# Editing a minibinder against an arabinofuranosidase B-like protein

The target was an alpha-L-arabinofuranosidase B-like protein from Actinomycetes, possibly a single domain of it: MGTSFQSFNFPDRFIRHANFQGELTPIASELDRHDATFAIVRGLADPDLISIQSRNFPIHYLRHQGFRIRLHEGPVGALGVPPPETDEMKLMRKDATFEMVPGLADPASASFRSFNFPDRFLRHRDFHLFLDPVNDELSRKDATFKVVDGFIPDDPIH

The starting design was a 66-residue minibinder: MSEEEKKENKEIVMILMYLAGIAFDAAEYVKNQSEDEEIRKEAQKAMDDALSIYQKLRKIYGKLEQ

Predicted structure:
Amino acid sequence: MGTSFQSFNFPDRFIRHANFQGELTPIASELDRHDATFAIVRGLADPDLISIQSRNFPIHYLRHQGFRIRLHEGPVGALGVPPPETDEMKLMRKDATFEMVPGLADPASASFRSFNFPDRFLRHRDFHLFLDPVNDELSRKDATFKVVDGFIPDDPIH
Amino acid sequence: MSEEEKKENKEIVMILMYLAGIAFDAAEYVKNQSEDEEIRKEAQKAMDDALSIYQKLRKIYGKLEQ
Repeated sequence: MGTSFQSFNFPDRFIRHANFQGELTPIASELDRHDATFAIVRGLADPDLISIQSRNFPIHYLRHQGFRIRLHEGPVGALGVPPPETDEMKLMRKDATFEMVPGLADPASASFRSFNFPDRFLRHRDFHLFLDPVNDELSRKDATFKVVDGFIPDDPIH
Repeated sequence: MSEEEKKENKEIVMILMYLAGIAFDAAEYVKNQSEDEEIRKEAQKAMDDALSIYQKLRKIYGKLEQ
């Protein structure tokens, strides 16, 4: 099932990728609708948590890097042989894993705590996505998203 | 162009944008793994090219949406 993430405090804006970066924008074009559609999947570093997979870039996930949210290729392995587990891949798995918790500004919504930086949350700032500490009313709102049906319906065959 | 041809071309362009993302990540991996300045420079150029290709493909996709 495709999923989109509506900003709590900017409800005309949604999480999407652009230029391989995480952004918060209005969704106008058909391509914007694709860029804003994700899947919540089993966490790459912890199966009890979640990762956020791009639908139109199906081997890419949202991850933090330098506390900026970006779109990045996840682990890929040959059939029957898991991919090599380099230090870089171990870090990518952790950076792309989040705990989905009740929204910090609205418990009916969601916030996304970092697996490897648990004092930090996915939030928007100047309409870009970052991983930041959340320590005031504004940052709690910026880190709160309504989890809604994705702009692009699932394709049952492809 | 027919509606079916538009759909097929949009799918092709989407796949190409996706491949540009894969190429960008691969080039970035090479850049991050190398201490050789010339290799890092070539990897950065490949990253820039992948992003430029992606941006051109976005414009093409936008024309197909019309």

The target's site centred on the loop residues F20, F57 and I59 and nearby H60. On one side lay a short helix carrying E30, L31, D32 and D35, and on the other a strand running from R70 to E73. The binder met this surface with two helices.

All structures and changes in binding described here were predicted, not measured. Each variant was built from, and compared with, the best design so far, called the working design.

## 1. M17→Y, G21→P and F24→N

With M17→Y, G21→P and F24→N together in the binder's first helix, predicted affinity increased. Y17 kept methionine's packing against the target's L31 and F57 and added a hydrogen bond to D35. The binder's G21 had only grazed the target's F20 and H60, whereas proline nestled against these and F57. N24 still touched the target's F20. A few contacts elsewhere were lost, and no single edit could be credited. All three entered the working design.

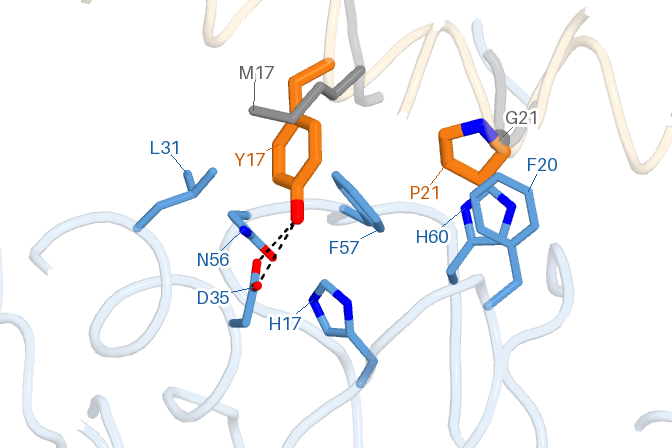
M17→Y and G21→P, with old side chains in gray, new ones in orange and target residues, including F20, L31, D35, F57 and H60, in blue. Throughout, dashed lines are the polar contacts of just the one model drawn; the description keeps to bonds found in a majority of the models.

## 2. Y61→N

Y61→N, in the second helix, ranked far lower. The tyrosine had hydrogen-bonded to the target's E30 and lain against E30 and L31. Asparagine retained only L31, and the binder's K10 also lost its salt bridge to E30. The shorter side chain probably lacked the reach to secure this edge. Y61 stayed.

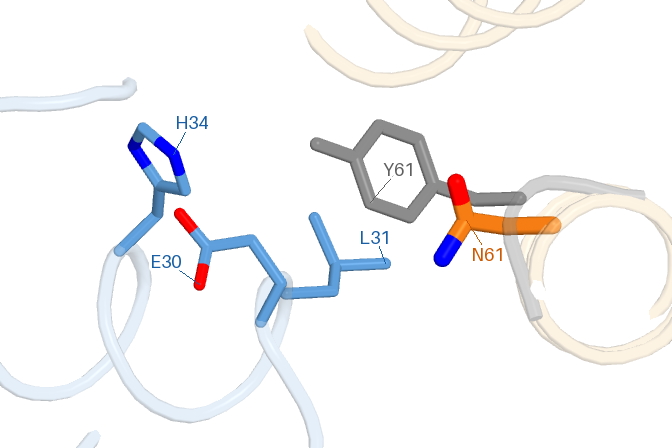
Y61→N beside the target's E30, L31 and H34.

## 3. R58→I

R58→I was predicted to be very harmful. Despite sitting near the target's like-charged R16, this second-helix arginine had formed salt bridges with D32 and D35 and rested on L31. With isoleucine, no reliable bound arrangement emerged, suggesting that this acidic patch needed a positive partner. The edit was dropped.

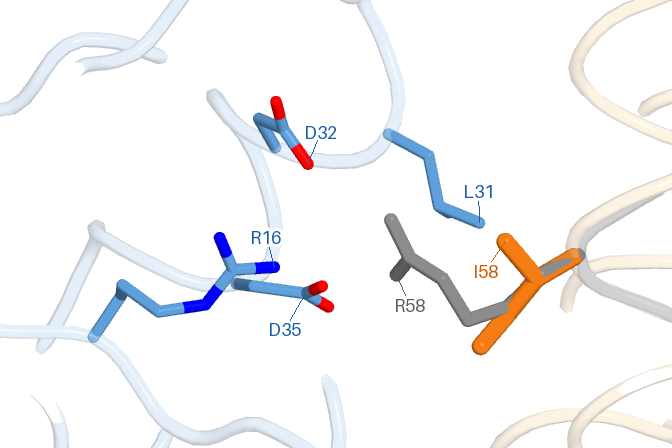
R58→I overlaid on the working design's pose, near the target's R16, L31, D32 and D35.

## 4. E28→N

The predicted effect of E28→N was strongly negative. The glutamate, in the first helix, had paired with the target's R70. Asparagine is shorter and uncharged, and the variant could not be placed on the target with confidence. The salt bridge seemed to be an important anchor, and E28 was retained.

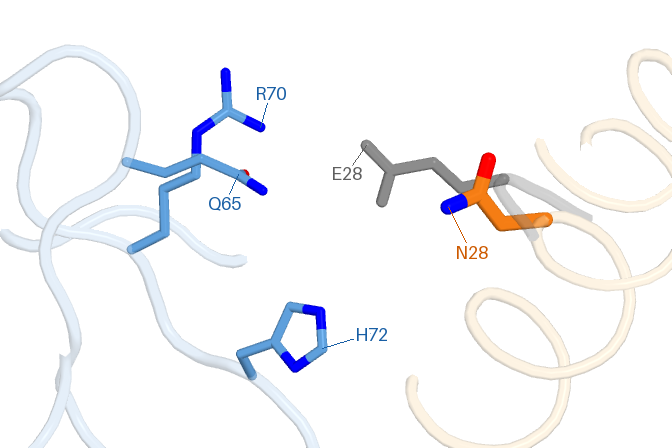
E28→N near the target's Q65, R70 and H72.

## 5. P21→I, I22→V and R58→L

The combination of P21→I, I22→V and R58→L ranked far lower and was discarded. Its binding position was too uncertain to read new contacts from. It altered the binder's residues facing the target's aromatic cluster and I59, and again removed the charge opposite D32 and D35. That loss might have been enough, given variant 3, but the edits were not separated.

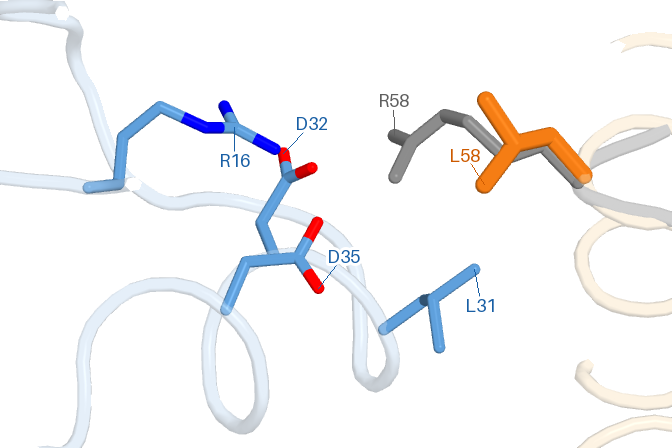
R58→L superimposed on the working design's pose, with the target's R16, L31, D32 and D35.

## 6. Y29→R

Y29→R was expected to help. The first-helix tyrosine had leaned on the target's E88, while arginine formed a salt bridge with E73. A long, positive side chain plausibly suited these acidic surroundings better than an aromatic ring. R29 joined the working design.

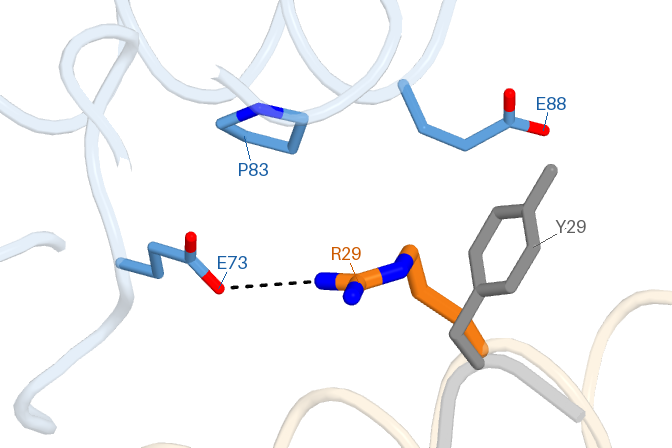
Y29→R among the target's E73, P83 and E88.

## 7. P21→M

Predicted affinity decreased with P21→M. Methionine preserved proline's contacts with the target's F20, F57 and H60 and extended to L71. However, the binder's D25 lost its salt bridge to the target's R70 and its hydrogen bond to the E73 backbone. The longer side chain may have crowded a snug space, so proline remained.

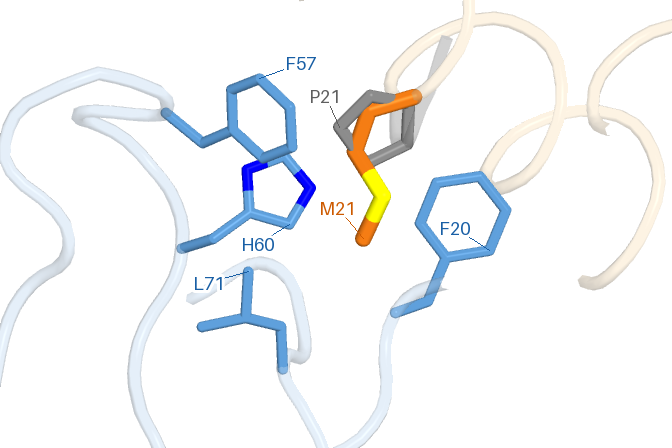
P21→M with the target's F20, F57, H60 and L71.

## 8. I22→M

I22→M was expected to hurt considerably and was not kept. Both side chains packed against the target's I59 from the first helix, and the binder's distant E65 lost a hydrogen bond to the target's L31 backbone. These contacts did not explain so large a drop, though isoleucine's stiffer, branched shape may have fitted better.

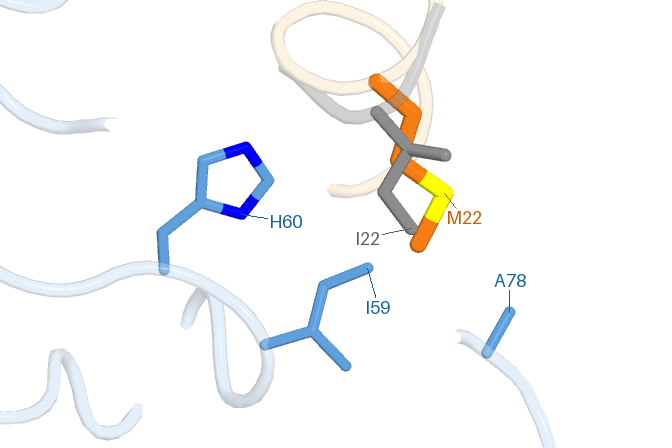
I22→M next to the target's I59, H60 and A78.

## 9. D25→Q

D25→Q ranked higher. The first-helix aspartate had hydrogen-bonded to the target's H60 and paired with R70, but it also sat near the negative E73. Glutamine gave up the H60 and R70 interactions, kept a hydrogen bond to the E73 backbone, added one to the L71 backbone and lay against H72. Relief from charge repulsion and a better fit to the strand probably outweighed the losses. Q25 was carried forward.

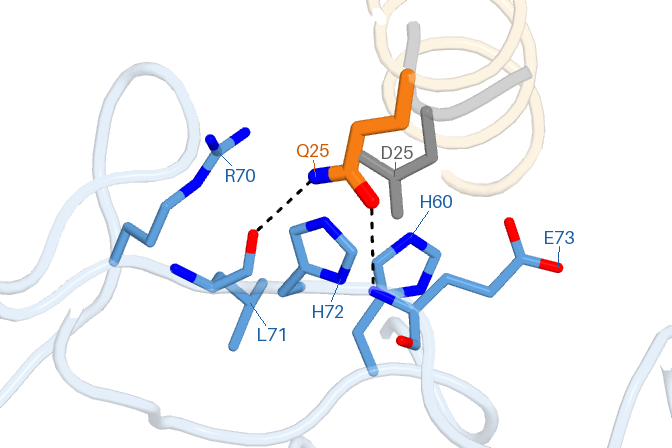
D25→Q alongside the target's H60, R70, L71, H72 and E73.

## 10. Y18→S

Y18→S was predicted to be harmless, ranking about level with the working design. In the first helix, tyrosine had covered the target's F57, P58 and I59, while serine touched only F57. The binder's Q25 gained a hydrogen bond to the target's H60. Either this compensated or the ring had contributed little. With no clear gain, Y18 stayed.

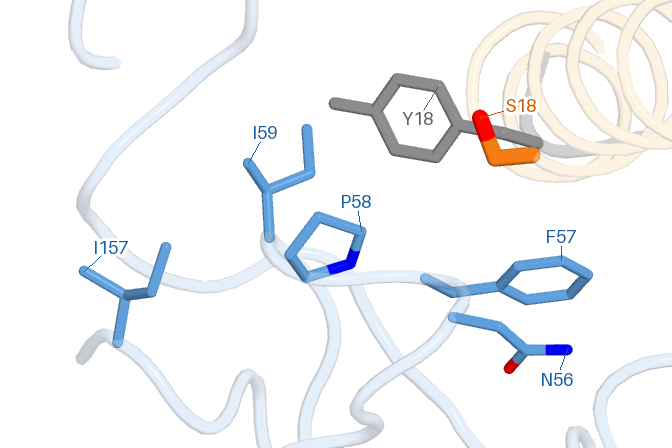
Y18→S by the target's N56, F57, P58 and I59.

## 11. N24→Y

With N24→Y, predicted affinity decreased sharply. Tyrosine contacted the target's F20 just as asparagine had, so the contacts offered no explanation. A bulky ring may have been awkward here, which would fit the earlier replacement of the binder's F24, although that edit was never tested alone. N24 was kept.

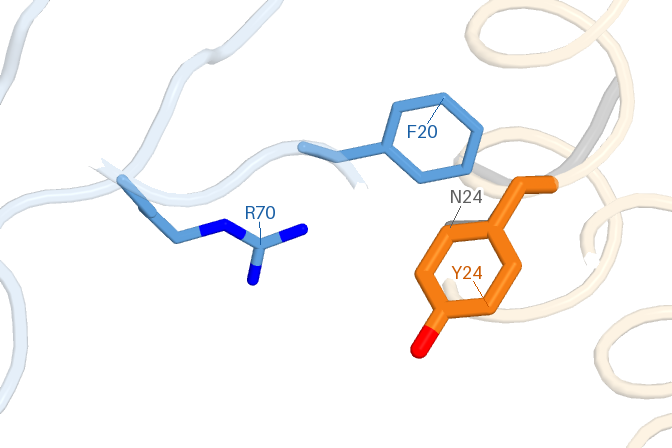
N24→Y near the target's F20 and R70.

## 12. E65→D

E65→D left predicted affinity about unchanged. At the end of the second helix, glutamate had hydrogen-bonded to the backbone of the target's E30 and L31. Aspartate lost those bonds but still touched E30, with the same clash of charges. The bonds apparently mattered little, and the working design kept E65.

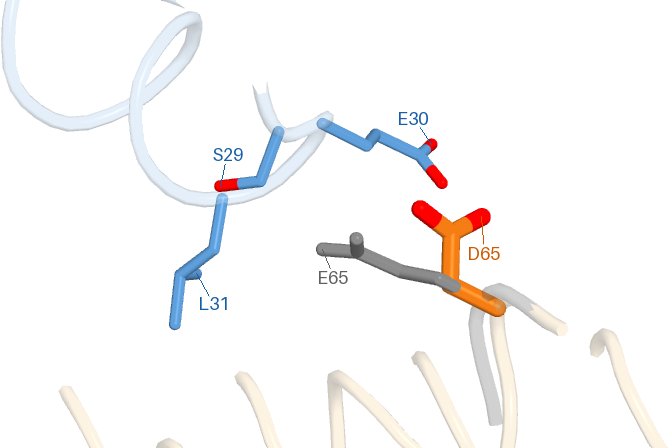
E65→D beside the target's S29, E30 and L31.

## 13. P21→Q

P21→Q ranked far lower and was set aside. Glutamine still met the target's F20, F57 and H60, and even hydrogen-bonded to H60, while contacts shifted elsewhere along the binder. Like methionine, it may have been too long, with the added cost of burying a polar amide among aromatic rings.

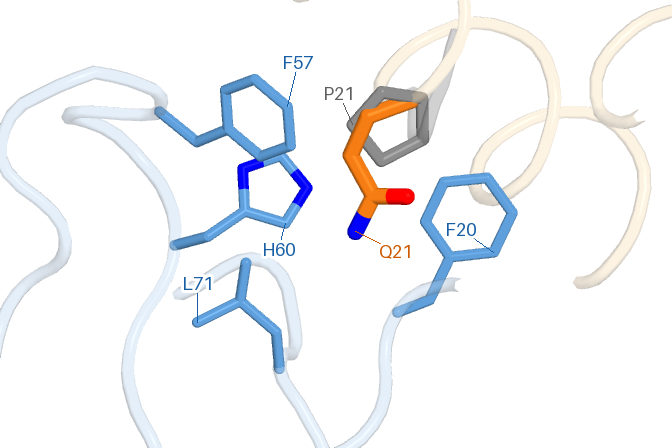
P21→Q amid the target's F20, F57, H60 and L71.

## 14. Y54→L

The predicted effect of Y54→L was large and negative. From the second helix, tyrosine had packed against the target's N19 and F20 and hydrogen-bonded to the N19 backbone. Leucine kept only F20. The binder's Y17 and Y18 also lost some packing, while residues farther along their helix gained some. The ring and hydroxyl probably helped seat the whole binder, and Y54 remained.

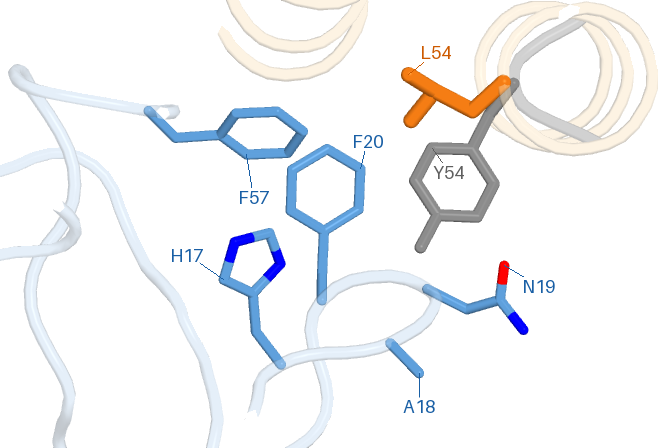
Y54→L with the target's A18, N19, F20 and F57.

## 15. Y17→T, E28→D and R58→F

Together, Y17→T, E28→D and R58→F were predicted to be highly harmful, and none was adopted. No trustworthy complex was obtained. The edits removed the tyrosine and arginine that had engaged the target's D35 and shortened the acid facing R70. Any of these could have contributed, though every variant lacking the binder's R58 had fared similarly.

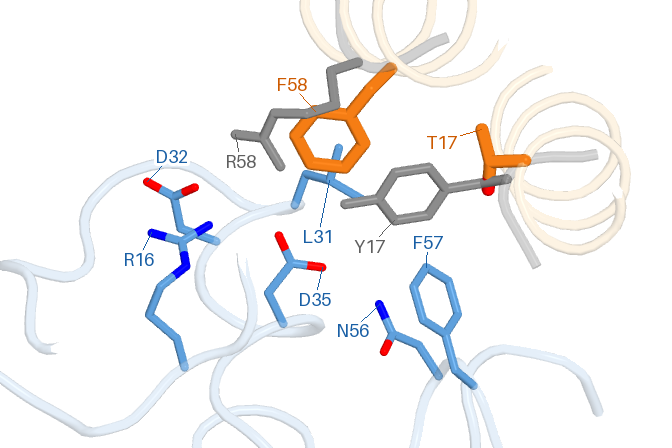
R58→F and Y17→T laid over the working design's pose, near the target's L31, D32, D35 and F57.

## 16. L51→Q

L51→Q was expected to hurt. The second-helix leucine had rested against the target's N19 and F20, and glutamine exchanged that packing for a hydrogen bond to N19. Nonpolar cover for this loop seemed to be worth more than the new bond, so L51 stayed.

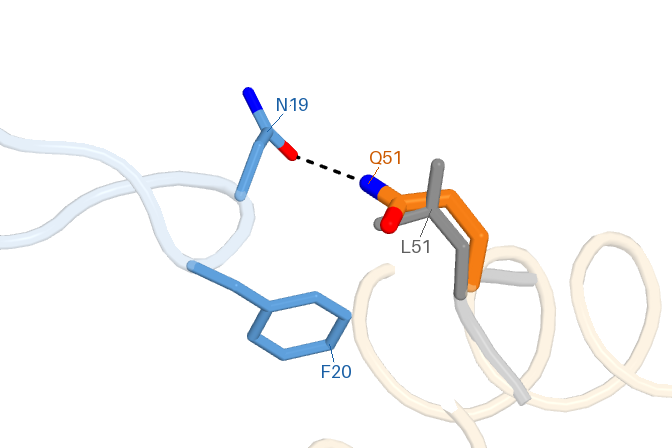
L51→Q opposite the target's N19 and F20.

## 17. P21→M

P21→M, now in a working design carrying Q25, ranked lower again. Methionine once more added the target's L71 to proline's contacts, but this time the binder's I22 lost touch with the target's I59. A different neighbour was disturbed in each background, consistent with too much bulk at position 21. Proline was retained.

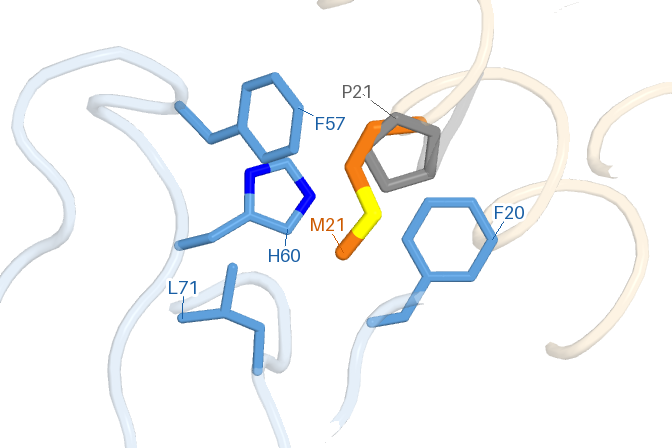
P21→M against the target's F20, F57, H60 and L71.

## What this target wants from a binder

The best design was variant 9, carrying M17→Y, G21→P, F24→N, D25→Q and Y29→R. It ranked far above the start, with a confidently predicted interface.

Its sequence was: MSEEEKKENKEIVMILYYLAPIANQAAERVKNQSEDEEIRKEAQKAMDDALSIYQKLRKIYGKLEQ

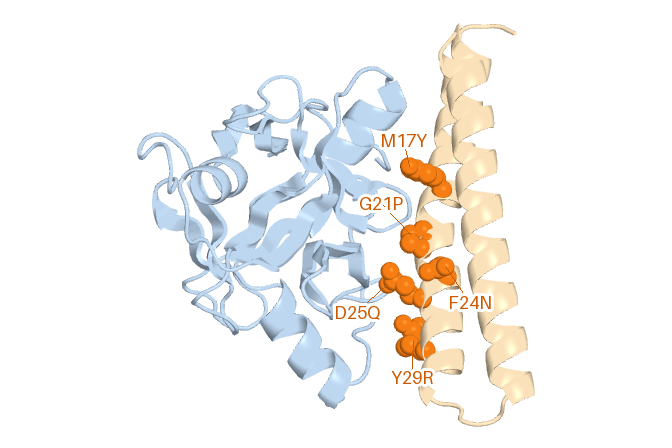
The whole final complex, with the target in pale blue, the binder in pale orange and side chains that differ from the start as orange spheres.

The predictions favored matching the charges around the site: binder R58 opposite the target's D32 and D35, binder E28 opposite R70, and binder R29 opposite E73. At binder position 25, a neutral amide bonding to the target's strand was preferred to an acid.

In the centre, they favored compact proline at binder position 21 among the target's F20, F57 and H60, with isoleucine at 22 against I59 and leucine at 51 against F20. Tyrosines at binder positions 54 and 61 combined packing with hydrogen bonds to the target's N19 backbone and E30, respectively. Binder Y17 did likewise at D35, though its benefit was never isolated. Positions 18 and 65 each tolerated a smaller residue.

The predictions argued against removing the binder's charge at 28 or 58, shrinking its tyrosines at 54 and 61, or placing long side chains at 21, methionine at 22, tyrosine at 24 or glutamine at 51. An added hydrogen bond or contact was not enough when the side chain appeared to suit its surroundings poorly.